The target is an isoleucine–tRNA ligase sequence from a marine sediment metagenome, possibly only one domain of the enzyme, which attaches isoleucine to its tRNA. The binder is a nanobody of 121 residues, and both chains are numbered sequentially from their first residue.

Target sequence: MPGYVVSSEGNYAVAVPTEISPELASEGMAREIVHRLQIMRRSAGFDIADYIVTYYQGEAYVRQVMEEFADYIKQETLSKELVEGVPEEDVFTESHKLGGYDILLGVRKGAVY

Starting nanobody: QVQLQESGGGLVQPGGSLRLSCAASGRTFGTVLSSWFRQAPGKEREFVAVAVWSTGATFYADSVQGRFTVSRDDAKNTVYLQMNSLKPEDTAVYYCAIYIRQPGGRSKAYWGQGTQVTVSS

Predicted structure:
Amino acid sequence: MPGYVVSSEGNYAVAVPTEISPELASEGMAREIVHRLQIMRRSAGFDIADYIVTYYQGEAYVRQVMEEFADYIKQETLSKELVEGVPEEDVFTESHKLGGYDILLGVRKGAVY
Amino acid sequence: QVQLQESGGGLVQPGGSLRLSCAASGRTFGTVLSSWFRQAPGKEREFVAVAVWSTGATFYADSVQGRFTVSRDDAKNTVYLQMNSLKPEDTAVYYCAIYIRQPGGRSKAYWGQGTQVTVSS
Repeated sequence: MPGYVVSSEGNYAVAVPTEISPELASEGMAREIVHRLQIMRRSAGFDIADYIVTYYQGEAYVRQVMEEFADYIKQETLSKELVEGVPEEDVFTESHKLGGYDILLGVRKGAVY
Repeated sequence: QVQLQESGGGLVQPGGSLRLSCAASGRTFGTVLSSWFRQAPGKEREFVAVAVWSTGATFYADSVQGRFTVSRDDAKNTVYLQMNSLKPEDTAVYYCAIYIRQPGGRSKAYWGQGTQVTVSS
């Protein structure tokens, strides 16, 4: 049965779903991206209140997640902008594999008022 | 200190191909990314392609996806951009950059001088 795993033990069997909905998977990816970006802020030595510019590159699915959850990601990471690309300046970057997808993230401090 | 020199640009007809080279000299250990950018007259510099050193993953701007390919030759300390199916819109000065991890965790971007690509009939 697609989307189910059958487990049997003793004289009975139980079928449980193994797929998560696309909406839950996308939300999970967005939360993981936020988590990684929050770690990157600390590793880069940014102040807790600093606004940043976040750069990303990824496969089509990753780009869709970044677009769909843009407001959430920006709010949770204090990003003024999410930019598809690589910064031209010095930057703190990390590459990750999230849910089997390659993603390149970069952060730099943004201009503050 | 790191020095980059691009080469391989020129005049080519629409639909043609060019291969750009970016030869690196000096200390390149610790490289984390290599990238290509381009700048057309009167426009801001724009991202073209990036390669992640450790994993080999590559990413491209939508405008060049499927037409351009990045590669490298570690023995020659050279990064390449293969450009196929060229269009007049690809006319620009092309720059390579490499990003080298520094003490403290940031990566510093080092840039070449650029090479001109002109696509016209």

The site is built mostly from strands and one loop. The target's V86 to D90 form the loop, which carries three acidic residues in a row, E88, E89 and D90. It runs into a strand with V91, F92, T93 and S95. Nearby strands add Q57, E84, D102, I103 and L104, and the helix residues A44 and R63 lie at the edges. The surface therefore offers both greasy patches and negative charge. The starting nanobody met it with CDR2 and CDR3, with L33 of CDR1, and with framework residues F37, R45, F47, D62 and W111.

Both the structures and the effects of the substitutions were computed, the latter read from how a structure prediction model rated each interface; nothing here was measured.

The first step combined V32I and L33I in CDR1, A57T in CDR2 and S107T in CDR3. V32 made only slight contact with the target's T93, L33 sat against L104, A57 lay on D102, and S107 paired backbone to backbone with V91. Predicted affinity was lower, so the working design stayed as it was. T57 gained a hydrogen bond to D102, but the backbone pairing of residue 107 shifted to D90 and V52 lost L104. These mixed changes do not clearly explain the drop.

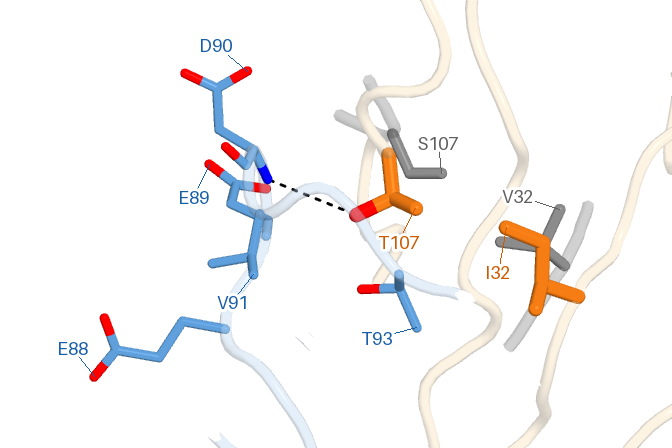
V32I and S107T, with the old side chains in gray, the new ones in orange and the target's E88, E89, D90, V91 and T93 in blue. These views use one predicted model apiece and draw its polar contacts as dashes; only those that persist from model to model count as bonds in the text.

S107T was then paired with K108R. In the working design K108 rested on the target's D90, beside the S107 backbone pairing with V91. This version scored below the working design, which was kept. T107 held the backbone pairing and its side chain added a bond to V91's backbone, but R108 had no steady contact. Since arginine keeps lysine's positive charge, the lost contact with D90 is a likelier culprit than the charge itself.

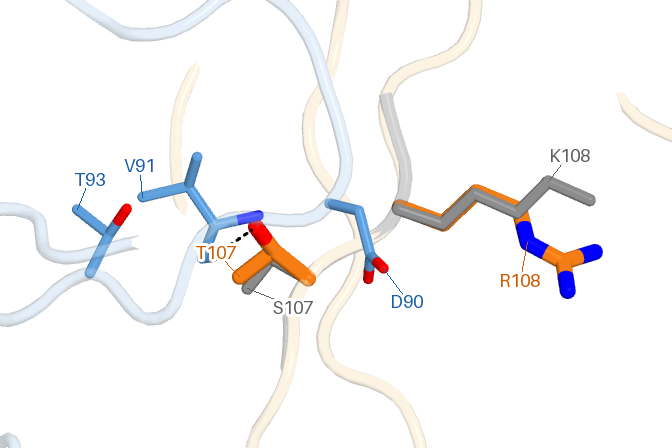
S107T and K108R beside the target's D90, V91 and T93.

The next step changed CDR2 with V52L and A57H. V52 touched the target's L104 and A57 touched D102. Predicted affinity was far lower, and neither substitution was kept. The model could not place this complex reliably, so there were no new contacts to read. Both new side chains are larger than the old, and crowding is a possible reason.

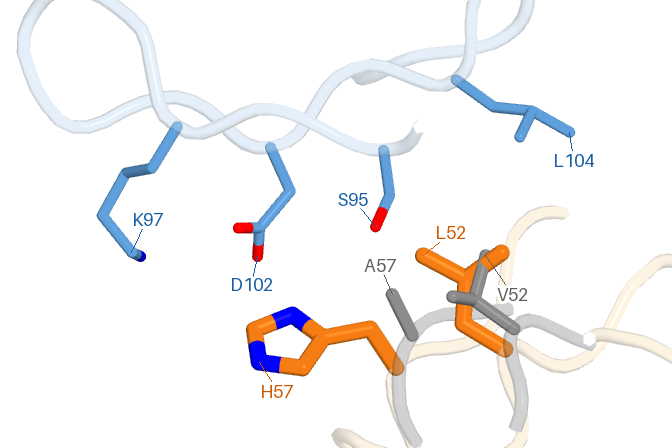
V52L and A57H near the target's S95, K97, D102 and L104.

A57F came together with Y99W in CDR3. Y99 lay against the target's V86 and V91, and its side chain bonded to the backbone of P87; A57 again sat on D102. The pair scored far below the working design, which did not change. The predicted placement was unreliable. Tryptophan keeps an aromatic ring but is bulkier than tyrosine, so size may matter here, at either position.

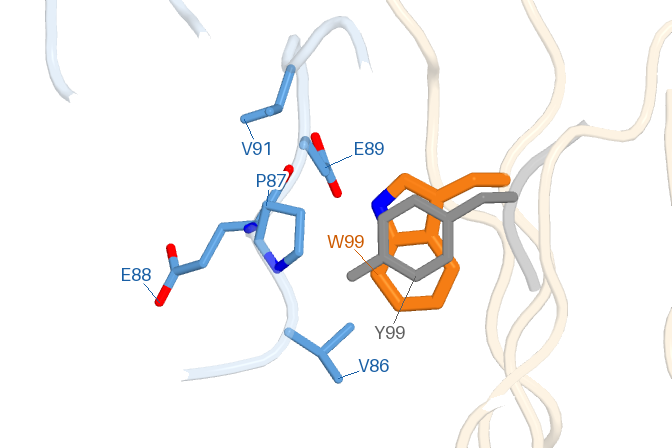
Y99W among the target's V86, P87, E88, E89 and V91.

V32N and F59Y were tested next. V32 had its slight contact with T93, while F59, in CDR2, covered the target's Q57, G58, D102 and L104. Predicted affinity was essentially unchanged, and the working design was retained. N32 formed a hydrogen bond to T93, and Y59 kept Q57, G58 and L104 but let go of D102. Tyrosine preserves the aromatic ring, which probably helps explain why so little changed.

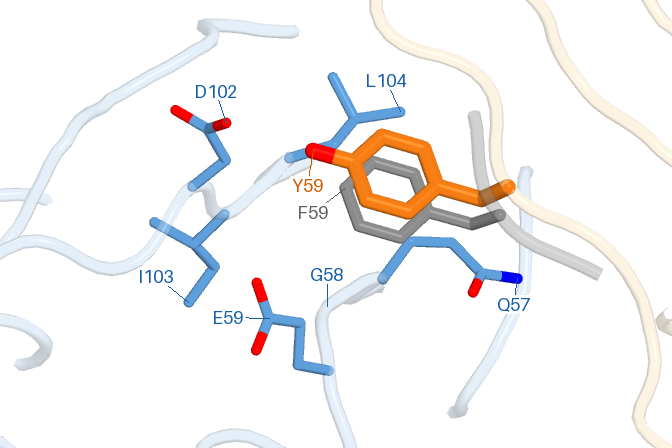
F59Y over the target's Q57, G58, E59, D102, I103 and L104.

Four substitutions followed together: V32Q, F59L, Y99G and R106S. F59 and Y99 had the broad contacts already described, V32 was near T93, and R106 only grazed the target's V91 and F92. The result scored far below the working design, and none was carried forward. No trustworthy interface remained to inspect. Two aromatic rings had gone at once, a plausible reason, although the step cannot separate them.

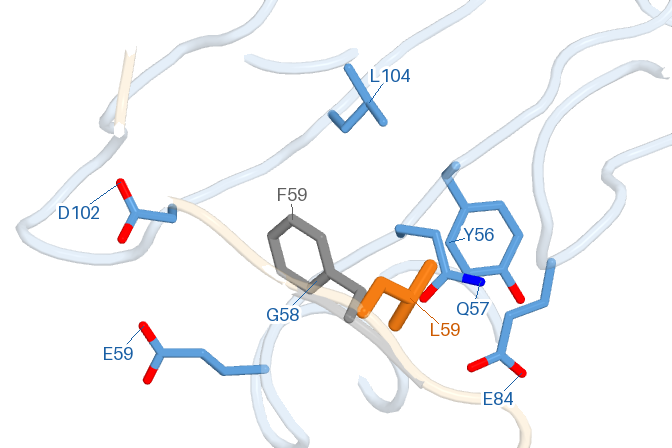
F59L, laid onto the earlier design's pose, near the target's Y56, Q57, G58, E59, E84, D102 and L104.

Then came F59N with A109Y. F59 was the aromatic cover over Q57, G58, D102 and L104, and A109 made a hydrogen bond to the target's D90 through its own backbone. Predicted affinity fell a long way, leaving the working design in place. The model gave no dependable position for the complex. Asparagine is polar and has no ring, so it would be expected to cover L104 poorly.

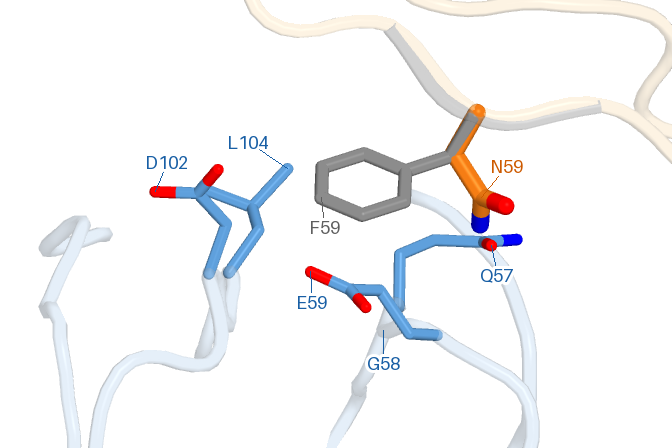
F59N, laid onto the earlier design's pose, facing the target's Q57, G58, E59, D102 and L104.

The following step joined V50H, A57K and F59Y in CDR2 to G105R in CDR3. V50 touched the target's V86 and L104, A57 touched D102, F59 covered its usual patch, and G105 was just within reach of F92. It scored far below the working design, so all four were dropped. Again the placement was too uncertain to interpret. F59Y had cost little beside V32N, which shifts suspicion toward the other three, all bulkier and more polar than what they replaced.

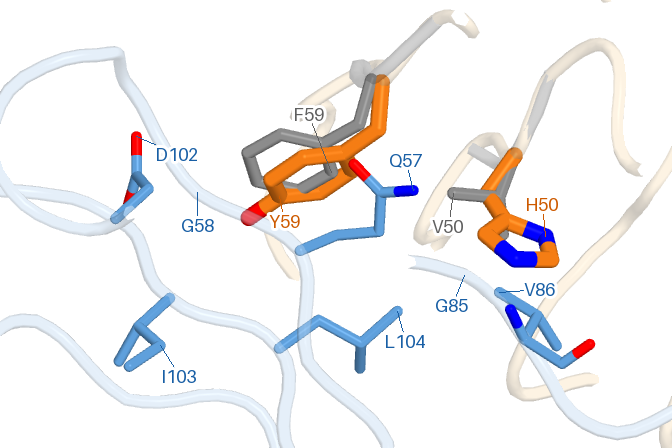
V50H and F59Y, laid onto the earlier design's pose, with the target's Q57, G58, G85, V86, D102, I103 and L104.

V50Y, V52M, A57Y and G105V were made together. The first three replaced small residues resting on V86, L104 and D102 of the target, and G105 was the glycine near F92. Predicted affinity was far lower, and the working design stood. The model had no settled arrangement to offer. Every replacement was larger, so crowding is again a reasonable inference, without pointing to one position.

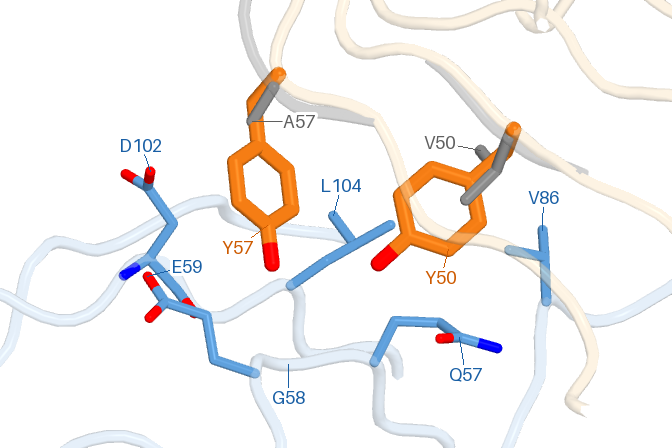
V50Y and A57Y, laid onto the earlier design's pose, near the target's Q57, G58, E59, V86, D102 and L104.

The next two substitutions were both in CDR3: R106W and A109P. R106 had only light contact with V91 and F92, and A109 held D90 through its backbone. Predicted affinity was higher, and both substitutions entered the working design. W106 spread over the target's A44, F46, D90, V91 and F92, while P109 settled against E89. W111 lost its bond to the backbone of E88. The larger apolar surface at 106 may account for the gain, but proline's share is unknown.

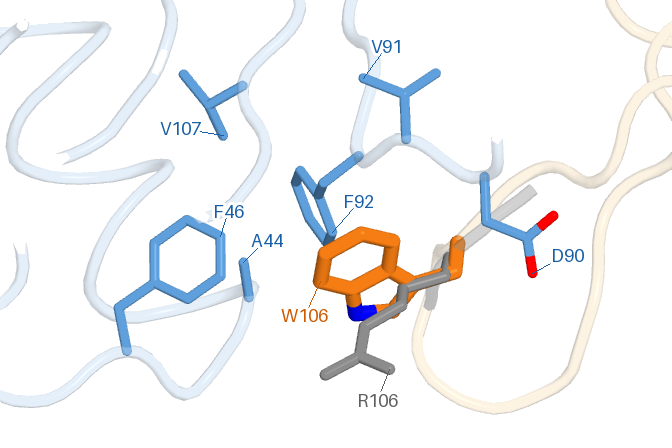
R106W against the target's A44, F46, D90, V91, F92 and V107.

V50I and T55P were then placed in CDR2. V50 still rested on V86 and L104, and T55 lay at the margin near the target's S95. The pair scored far below the working design and was not kept. No reliable contacts could be read. Isoleucine is only slightly larger than valine and just as greasy, so either a tight fit at 50 or the rigid proline could be responsible.

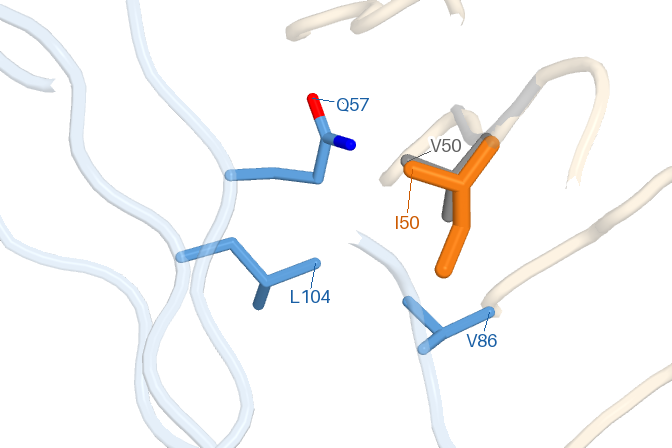
V50I, laid onto the earlier design's pose, beside the target's Q57, V86 and L104.

S35R and F59V came next. S35, in CDR1, sat close to the target's V86 without much contact, and F59 now covered Q57, G58 and D102. Predicted affinity was far lower, and the working design was unchanged. The complex could not be placed with confidence. Valine removes the ring at 59, and arginine brings bulk and charge to 35; either might have done the damage.

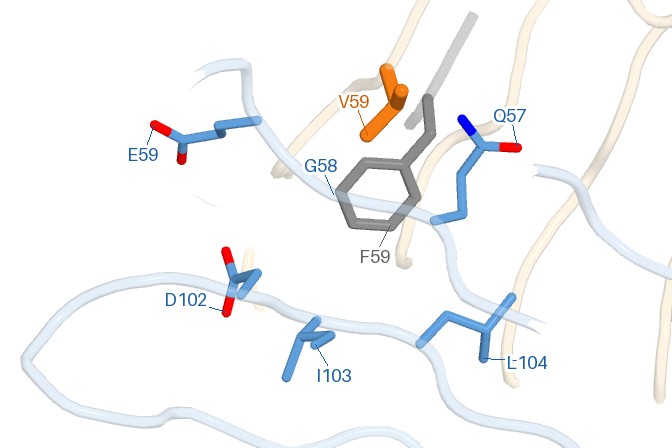
F59V near the target's Q57, G58, E59, D102, I103 and L104.

W106R was tried with K108R. W106 had its wide contact from A44 to F92, and K108 lay on D90. The two designs were predicted to bind about equally well, and the working design kept W106 and K108. R106 touched only V91, while R108 formed a salt bridge with the target's D90. This new pairing of opposite charges may have offset the lost apolar contact.

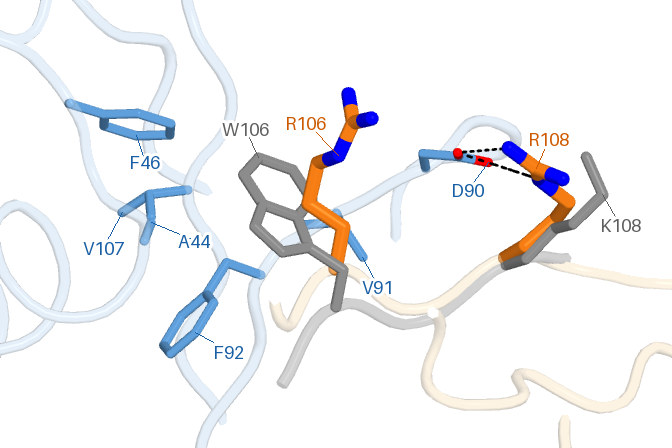
W106R and K108R around the target's A44, F46, D90, V91, F92 and V107.

W106I was next combined with S107A. W106 again covered A44, F46, D90, V91 and F92, and S107 paired with V91 through its backbone. This design scored above the working design and replaced it. I106 gave up A44 and F46 but stayed on D90, V91 and F92, and A107 kept the backbone pairing. L33 also reached T93, and V52 reached S95. A compact apolar side chain at 106 seems sufficient, though the two substitutions were not separated.

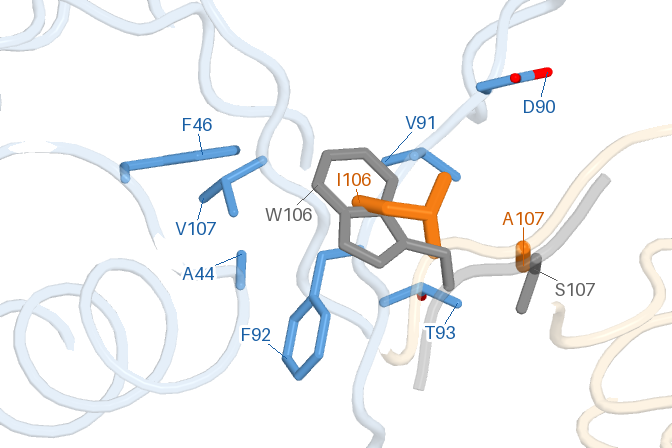
W106I and S107A near the target's A44, F46, D90, V91, F92, T93 and V107.

Four more changes came together: V50G, T55I, Y99L and P109L. V50 lay on V86 and L104, T55 was near S95, Y99 held V86, V91 and the backbone of P87, and P109 sat on E89. Predicted affinity was far lower, so none was adopted. The interface could no longer be modelled dependably. Leucine cannot supply tyrosine's ring or hydroxyl, one likely loss among several.

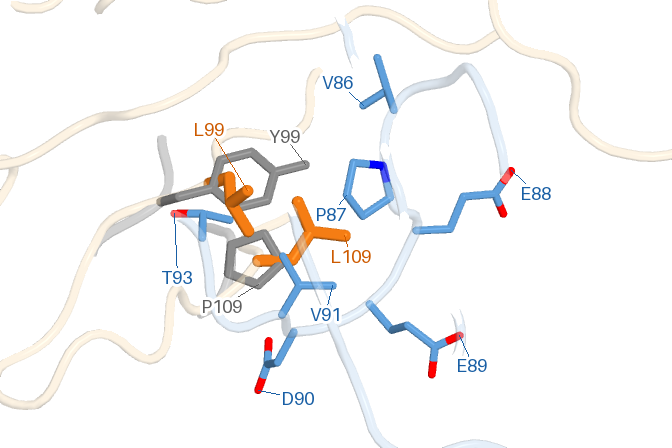
Y99L and P109L among the target's V86, P87, E88, E89, D90, V91 and T93.

G30N, W53R, I106L and K108R formed the next step. G30 and W53 had no steady contact with the target, I106 covered D90, V91 and F92, and K108 lay on D90. Predicted affinity was higher, and all four were carried forward. L106 held the same three residues, and R108 added a salt bridge with D90. That charge pairing is the clearest candidate for the gain; N30 and R53 still made no steady contact, so their part is unexplained.

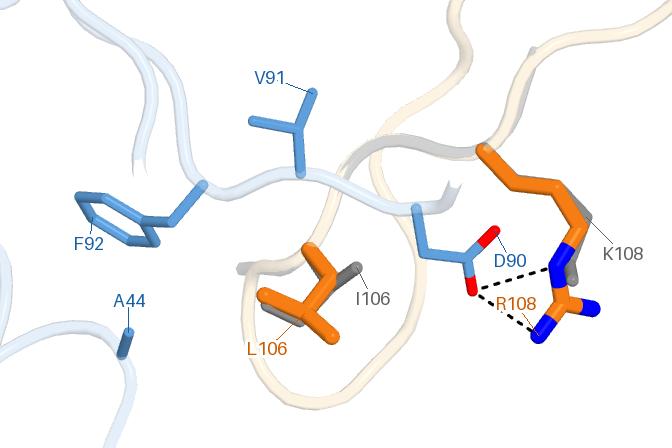
I106L and K108R beside the target's A44, D90, V91 and F92.

V52L was then tried with Y99F. V52 now touched S95, and Y99 retained V86, V91 and its bond to P87's backbone. The pair scored far below the working design, which was kept. L52 moved onto L104, and F99 stayed on V86 and V91 but lost the bond to P87. Phenylalanine has no hydroxyl, which may explain part of the fall; L33 also lost T93, and F59 lost I103.

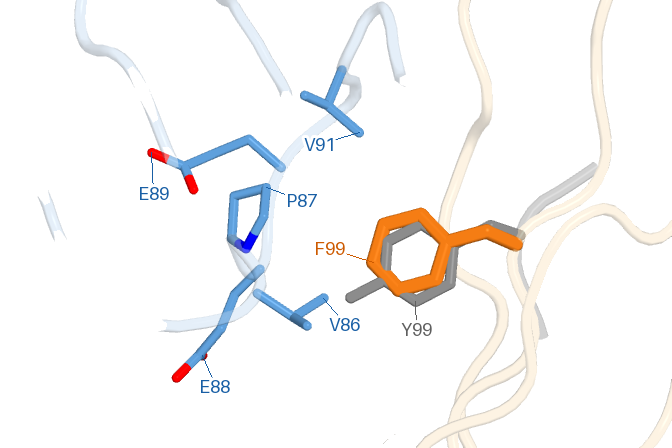
Y99F with the target's V86, P87, E88, E89 and V91.

Y99M was paired with R108K. Y99 had the same contacts as before, and R108 held its salt bridge with D90. Predicted affinity was far lower, and neither change was accepted. No firm placement was predicted. Lysine keeps the positive charge and had served at 108 in earlier working designs, so the loss of tyrosine's ring and hydroxyl is the likelier cause.

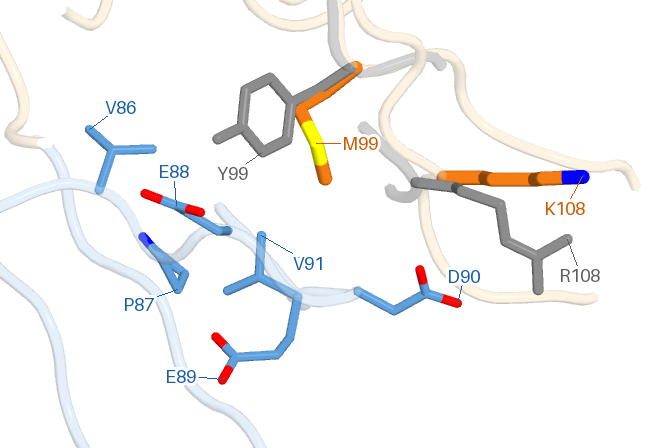
Y99M and R108K, laid onto the earlier design's pose, near the target's V86, P87, E88, E89, D90 and V91.

The best design overall was therefore the one carrying G30N, W53R, R106L, S107A, K108R and A109P. Its predicted affinity was far higher than the starting nanobody's, and the model placed its interface with confidence.

Final nanobody: QVQLQESGGGLVQPGGSLRLSCAASGRTFNTVLSSWFRQAPGKEREFVAVAVRSTGATFYADSVQGRFTVSRDDAKNTVYLQMNSLKPEDTAVYYCAIYIRQPGGLARPYWGQGTQVTVSS

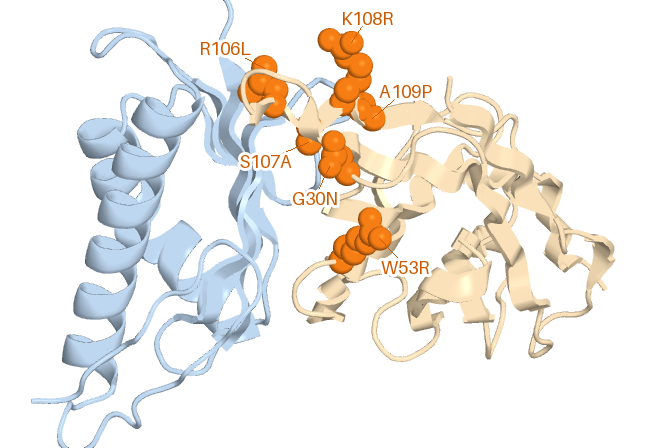
The whole final complex, with the target in pale blue, the nanobody in pale orange and the side chains that differ from the start as orange spheres.

For this target, the predictions favor a binder that pairs snug apolar contacts with positive charge. Y99 looks central: it covers V86 and V91 and bonds to P87's backbone, and W, G, L, F and M all came with large predicted losses, though never alone. Position 59 wants an aromatic ring over Q57, G58 and the D102 to L104 strand; tyrosine was tolerated once, while L, N and V were in steps that fell far. V50 is best left as valine, and 57 best kept small, since the bulkier H, F, K and Y all accompanied large losses.

In CDR3, the predictions favor a compact apolar residue at 106 against V91 and F92, with leucine the final choice. Residue 107 contributes through its backbone, so alanine suffices, while threonine was in two lower-scoring steps. Arginine at 108 suits D90 when it reaches the salt bridge, and proline at 109 sits well by E89. R45 can likewise pair with E88. What to avoid is bulk at 50, 52, 57 and 105, and loss of the ring at 59 or 99. Acidic side chains facing E88 to D90 would also be expected to repel, though none was tried. Because every step joined several substitutions, these remain leanings rather than isolated effects.